# Side-chain swaps in a minibinder against a bacterial anti-sigma factor antagonist

Target, the anti-sigma factor antagonist: MDFKIEKSDGTARVVILESRIDVGNAERFKKILADCTKKGHYDVVVDLRNVEFMDSSGLGALVFGLREIKHRHGELKVSGLSKHVSSMFKVTRLDRIFKIV

Starting binder, 93 residues: PSPEIERVLKLAYKLLKLAENGGSKEELKKAIRELKKAAKSLEPLNSPAIAFLFAFFDVLEEDDDDDDELRRMLYRNTAEAIAEQMEEELEDQ

A model of the two together, with the target as the first chain:
């Protein structure tokens, strides 16, 4: 899974460079988010600007990342939701749980 | 009115109440199992939204090691979403 990390003022922005997050790469996505906490990044923005599709596995990987960061008293926000991904957040009510910036 | 849809709706609200009212982990697992079993009779008729919600529910259950507030919020919200989608289908009949 292609990604970049952009650092600014104690915030790590994880920019996903894939067009899809699904069952085929959700485990790699989980590892990316878990590695953020291992590197001491507890204020994280997951930037989905390039992501056009997510399935239930992709959403589950985001939930896993949120749980990891909350356990360490951090914050996980999401940004760059495409129309389809935003729809999936609304259907699952994840828009009530995640801070969308 | 479809009795299958009404049963799924009742089971979704039962799960929602358990998640809100501090049902045990075992009670939550049982309620989820009952809801999934009832929903299987509807699978050919499920809208894409309902099908996605049940797939999401399966994903949440796989990662289910801890009993924390976030996990209970996720179950409550997913059960609520299923109930709302089922109510829409009853209204469309």
């Amino acid at each position: 899974m292609d990604f970049k990390i952009e650092k600014s003022d104690g915030t790590a922005r994880v920019v996903i460079l894939e067009s899809r997050i699904d069952v085929g790469n959700a485990e790699r996505f989980k590892k990316i988010l878990a590695d953020c906490t291992k590197k001491g990044h507890y204020d994280v923005v997951v930037d989905l600007r390039n992501v056009e599709f997510m399935d239930s596995s992709g959403l589950g990987a985001l939930v896993f990342g949120l749980r990891e960061i909350k356990h360490r008293h951090g914050e996980l926000k999401v940004s760059g939701l495409s129309k389809h991904v935003s729809s999936m957040f609304k259907v699952t009510r994840l828009d009530r749980i995640f801070k969308i910036v | 009115p479809s009795p299958e849809i009404e049963r799924v709706l009742k089971l979704a609200y039962k799960l929602l109440k358990l998640a809100e009212n501090g049902g045990s982990k075992e009670e939550l697992k049982k309620a989820i199992r009952e809801l999934k079993k009832a929903a299987k009779s509807l699978e050919p008729l499920n809208s894409p939204a309902i099908a996605f919600l049940f797939a999401f529910f399966d994903v949440l259950e796989e990662d289910d090691d801890d009993d924390d507030e976030l996990r209970r919020m996720l179950y409550r919200n997913t059960a609520e979403a299923i109930a709302e989608q089922m109510e829409e289908e009853l209204e469309d009949q």

The site was mostly helical, with hydrophobic target residues such as L59, V63, M88, V91, L94 and I97 alongside the basic R67, R93 and R96. The binder met it with helices 3 and 4. All structures and binding outcomes here were computed, not measured. Each mutant was made from, and compared with, the best design so far, called the incumbent. All swaps were in the binder.

## Helix 3 and the flank at target R93

F52→P replaced a ring that lay against target D55, S56, L59, M88 and T92. With this swap, binding was predicted to weaken. Proline reached only target M88, so the cost probably came from lost contact area, perhaps compounded by proline's strain on a helix.

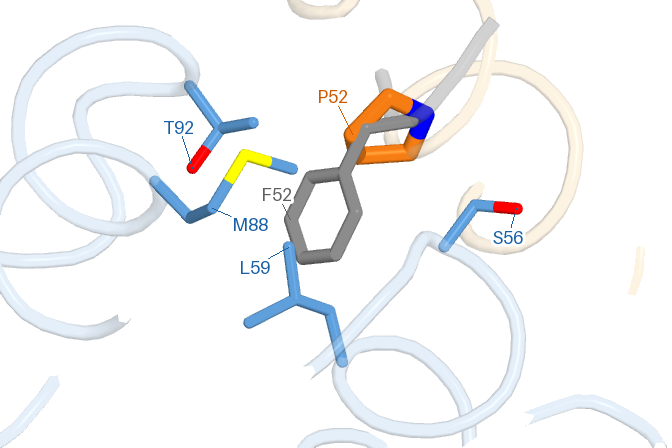
F52→P near target S56, L59, M88 and T92, with the old binder overlaid on the new pose, the old side chain gray, the new one orange and target residues blue. Here and below, any dashes link polar atoms that lie close in one sampled model; a bond that most other predictions lack is treated as absent in the text.

Binding was evaluated for F56→K, at a ring touching target S56, L59, T92 and L94. The swap hurt predicted binding severely, and the mutant could not be placed reliably on the target. A charge was probably hard to accommodate among these leucines.

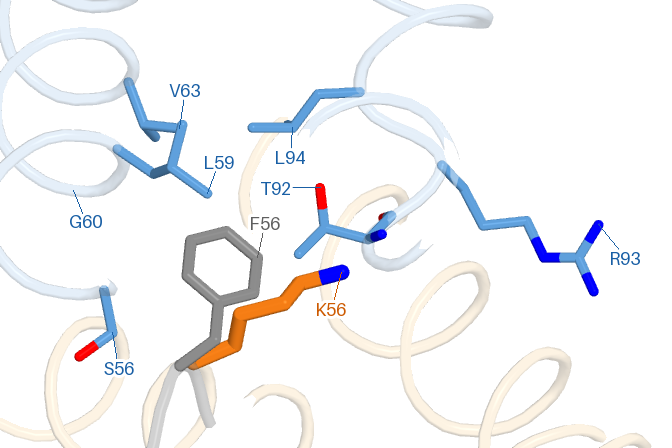
F56→K overlaid on the earlier pose, near target S56, L59, T92 and L94.

F56→N put a small, neutral amide at the same position and weakened predicted binding. Asparagine hydrogen-bonded to the backbone of target S56 and touched G60, while the pose shifted and binder F52 changed partners. The polar bond apparently could not replace the ring's hydrophobic contact.

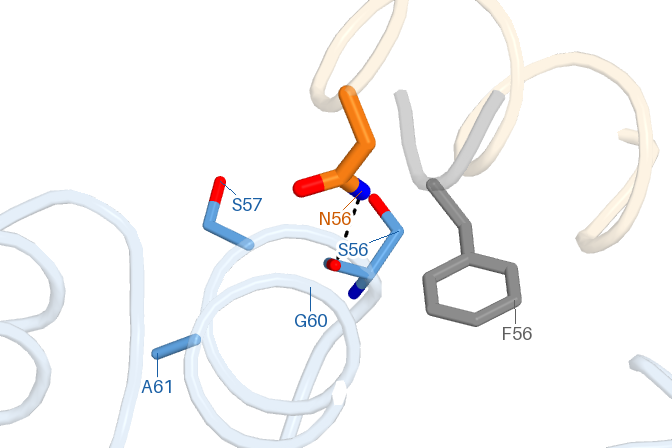
F56→N near target S56, S57 and G60, with the old binder overlaid on the new pose.

L53→T altered a leucine resting on target V91 and T92. Once it was introduced, binding was expected to weaken. Threonine made no consistent target contact, suggesting that it was too short or too polar, and binder F56 lost touch with target L59.

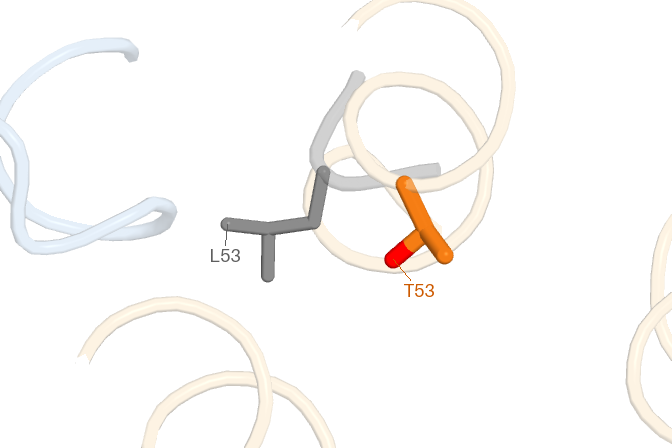
L53→T, with the old binder overlaid on the new pose and no target residue near enough to draw.

A81→D was evaluated on helix 4, where alanine sat against target R93. It hurt predicted binding badly and left no dependable pose. Although an acid beside arginine can form a salt bridge, this spot may have been too tight for a larger, charged group.

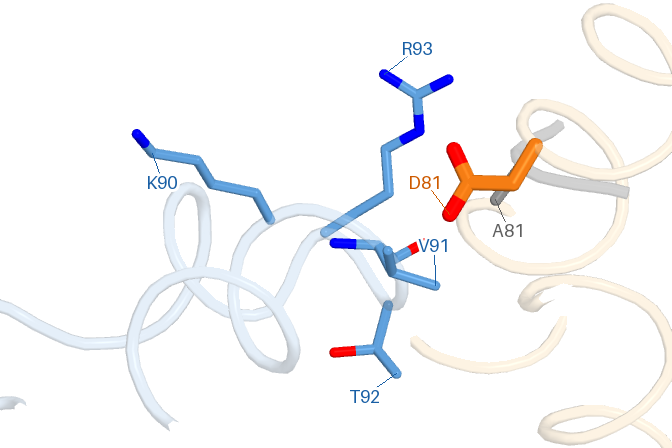
A81→D overlaid on the earlier pose, near target V91, T92 and R93.

## Around target S56, V91 and R67

V59→E + R71→N changed a valine touching target S56 and an arginine close to the like-charged target R67. The pair improved predicted binding, and the mutant became the incumbent. Binder E59 touched target S56 and S57 and hydrogen-bonded to S57, while binder N71 hydrogen-bonded to target R67. New polar bonds and relief of repulsion were both plausible causes, which this mutant could not separate.

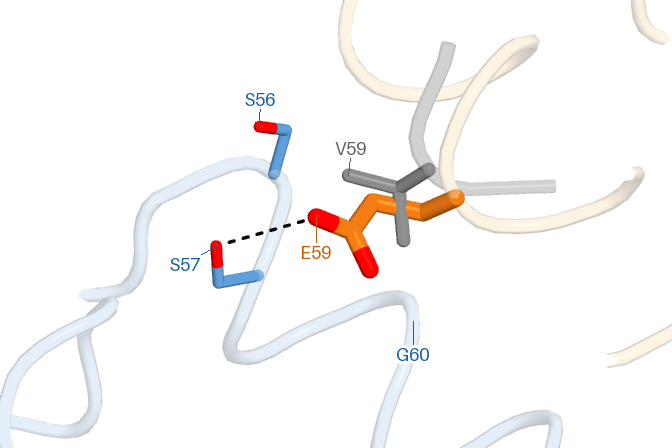
V59→E near target S56, S57 and G60.

E62→K reversed a charge on helix 3 that had no stable target contact. With it, binding was predicted to improve, and the swap was carried forward. Lysine made no stable contact either, although binder F52 now reached target V91 and binder E80 formed a salt bridge with target R93. Any benefit was presumably indirect, and the contacts did not reveal how it arose.

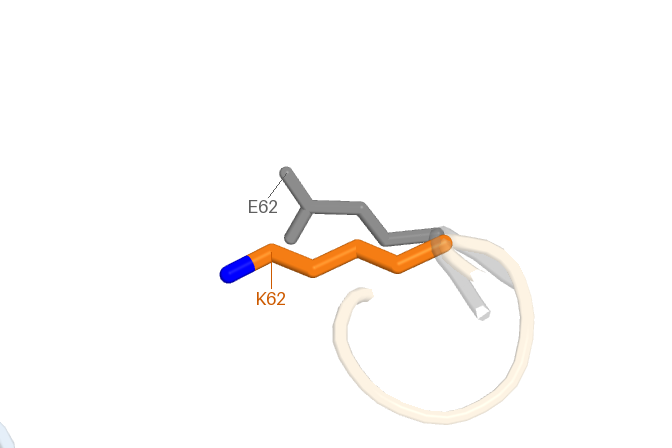
E62→K, with no target residue near enough to draw.

Binding was evaluated for L53→F, which enlarged the residue facing target V91 and T92. It neither helped nor hurt appreciably in the prediction, and leucine stayed. Phenylalanine held target V91 but not T92, suggesting that another large hydrophobic group could serve.

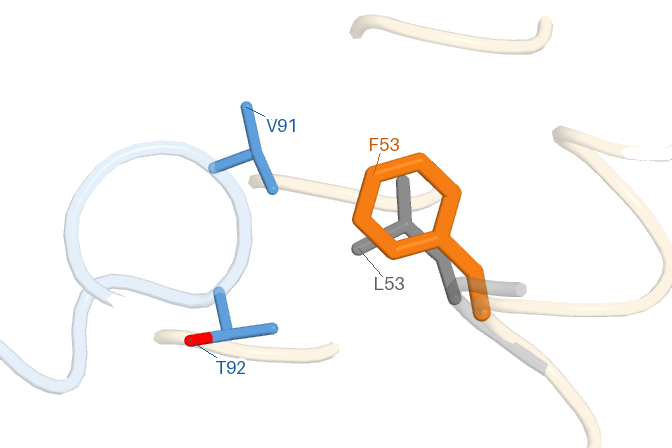
L53→F near target V91 and T92.

L60→M replaced a leucine that touched target V63 and hydrogen-bonded through its backbone to target R67. The swap weakened predicted binding. The backbone bond survived but the V63 contact did not, so leucine's branched shape may have fitted better than flexible methionine.

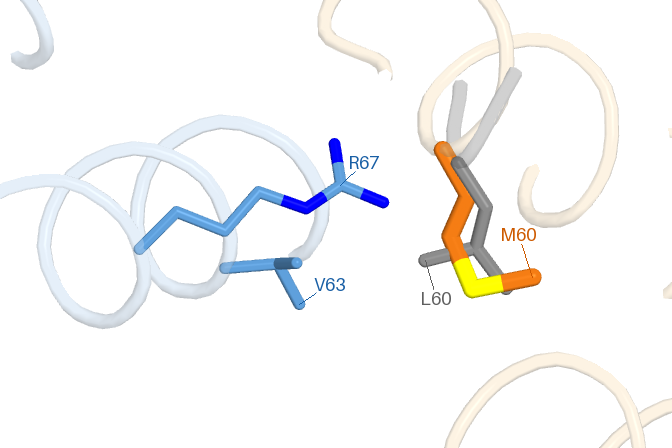
L60→M near target V63 and R67.

N71→R restored the original arginine in place of the asparagine bonded to target R67. On this reversal, binding was expected to weaken. Arginine made no lasting target contact. This isolated a benefit of binder N71, probably from hydrogen bonding without bringing positive charge near target R67, and left the contribution of binder E59 unresolved.

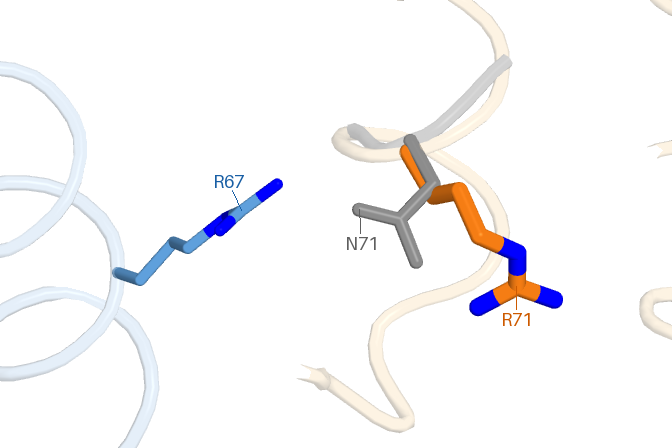
N71→R near target R67.

L60→R was evaluated at the leucine contacting target V63 and R67, and it hurt predicted binding. Both interactions vanished and the pose shifted, with binder F52 leaving target D55, S56 and M88. As with methionine, the hydrophobic fit was lost, and repulsion from target R67 may have added to the cost.

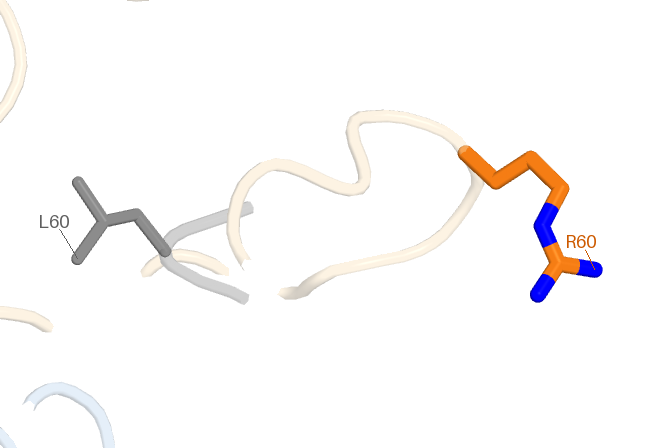
L60→R, with the old binder overlaid on the new pose and no target residue near enough to draw.

## Hydrophobic contacts of both helices

L70→Y, at a helix 4 leucine lying against target L66, R67 and K70, weakened predicted binding. Tyrosine kept the same partners, so its own contacts did not explain the result. Its bulk may have disturbed the surroundings, where binder D65 lost target R67 and binder N77 gained hydrogen bonds to the target backbone.

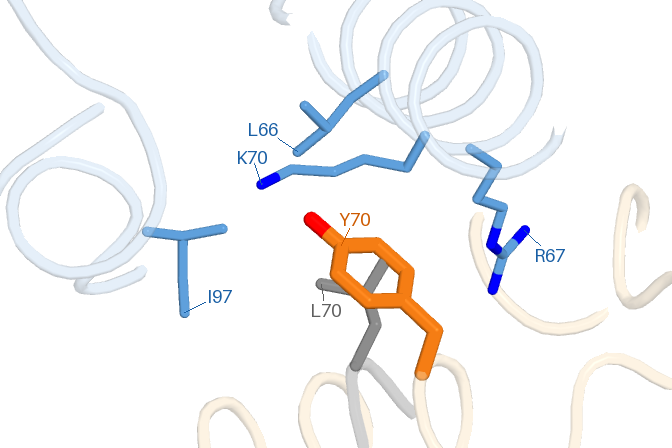
L70→Y near target L66, R67 and K70.

L53→A cut the side chain facing target V91 and T92 to a methyl group. With this change, binding was predicted to weaken sharply. Alanine held neither partner, and the backbone bond from binder L60 to target R67 also disappeared. The leucine's bulk probably helped seat the whole helix.

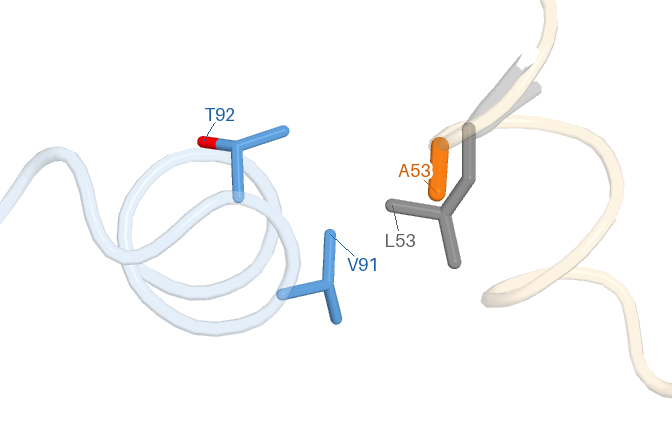
L53→A near target V91 and T92.

Binding was evaluated for L53→V, a milder shortening of the same leucine. It hurt predicted binding, though less than alanine had. Valine reached target V91 but not T92. Since phenylalanine had been tolerated with the same partner, side-chain volume seemed to matter, and hydrophobicity alone was apparently insufficient.

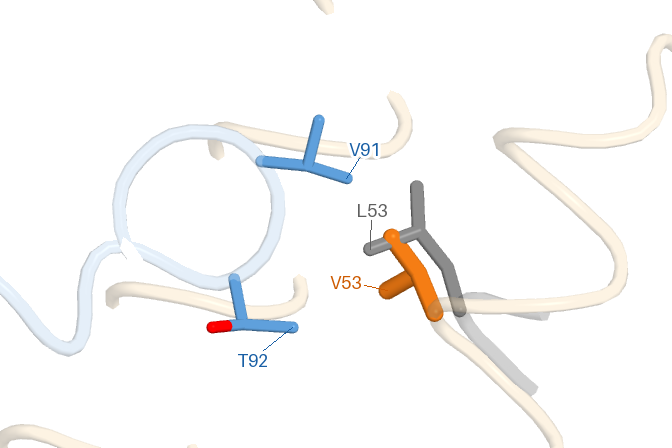
L53→V near target V91 and T92.

F56→I removed a ring that, in this incumbent, touched target L59, V63, T92 and L94. It weakened predicted binding. Isoleucine retained only target L59 and L94, and a new salt bridge between binder E59 and target K30 did not compensate. Together with lysine and asparagine, this suggested a need for a broad nonpolar surface.

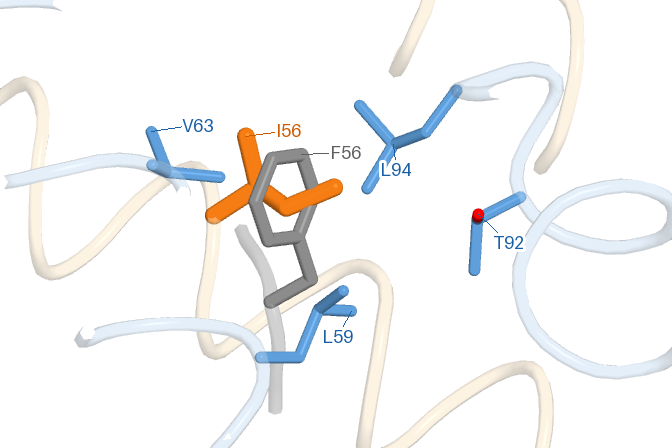
F56→I near target L59, V63, T92 and L94, with the old binder overlaid on the new pose.

## The connecting loop and helix 4

D67→Q changed a loop aspartate that only grazed target K70. After the swap, binding was expected to stay about the same, and the incumbent stood. Glutamine hydrogen-bonded to the backbone of target R67 and touched K70 and H71, but binder L70 lost target K70. The gains may have been offset, or worth little at an exposed edge.

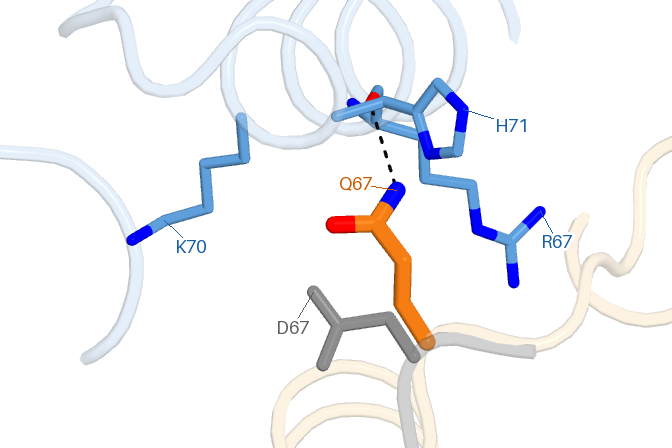
D67→Q near target R67, K70 and H71.

N77→E was evaluated at an asparagine resting against target R93. It helped predicted binding, and the mutant became the incumbent. Glutamate formed a salt bridge with target R93 and also reached R96 and I97, although binder E80 lost its bridge to target R96. Both its length and its negative charge probably suited this basic flank.

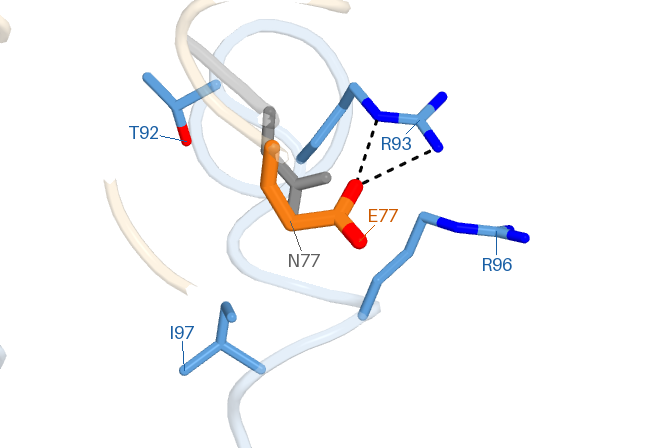
N77→E near target R93, R96 and I97.

L74→I, at a leucine touching target V63 and I97, had little effect on predicted binding and was not kept. Isoleucine preserved both partners and added target R67, while binder M73 lost target I97. Either isomer seemed able to cover this patch.

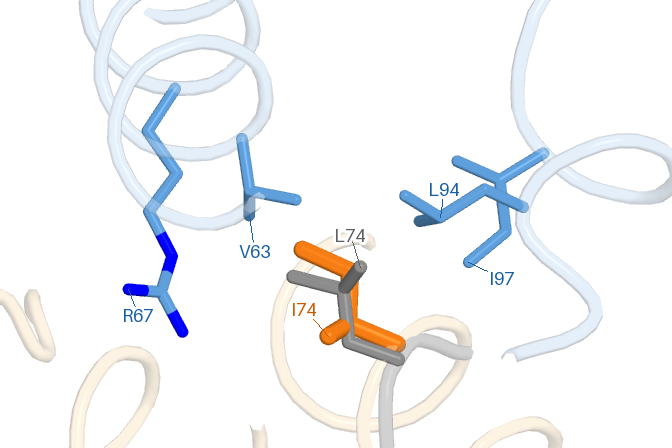
L74→I near target V63, R67 and I97.

L70→I made the same exchange at the leucine against target L66, R67 and K70. With it, binding was predicted to weaken. Isoleucine touched only target L66, perhaps because it branches closer to the backbone. Given the tyrosine result, this position appeared sensitive to shape.

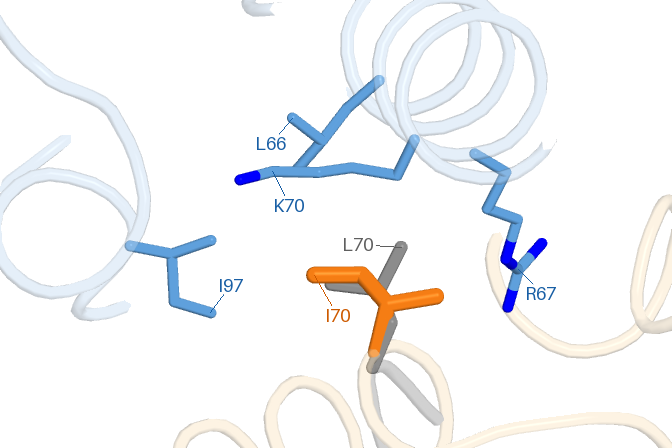
L70→I near target L66, R67 and K70.

## What the target wants from a binder

The best design carried V59→E + E62→K + R71→N + N77→E. It was predicted to bind far better than the start, with a confidently modelled interface.

Final binder: PSPEIERVLKLAYKLLKLAENGGSKEELKKAIRELKKAAKSLEPLNSPAIAFLFAFFDELEKDDDDDDELNRMLYRETAEAIAEQMEEELEDQ

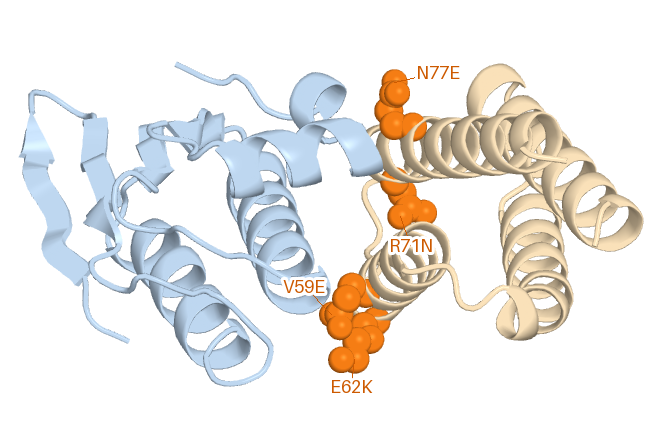
The final complex, with the target pale blue, the binder pale orange and side chains that differ from the start as orange spheres.

The predictions favored large hydrophobic side chains at the centre: binder F52 and F56 over the target surface formed by L59, M88, T92 and L94, and leucine or phenylalanine at binder position 53 against target V91. Leucine was preferred at binder position 60, beside target V63, and at position 70, beside target L66. Binder position 74 accepted leucine or isoleucine.

Around that centre, they favored polar groups matched to the target's arginines: neutral binder N71 at target R67, and acidic binder E77 joining E80 and E84 at target R93. Binder E59 offered a hydrogen bond to target S57, though its separate value was untested, and binder K62 helped without steady contact.

The predictions argued against shrinking the central side chains, placing charge at binder positions 56 or 60, and setting arginine opposite target R67. Acid near target R93 was favored only in the right place: glutamate suited binder position 77, whereas position 81 did far better with alanine than with aspartate.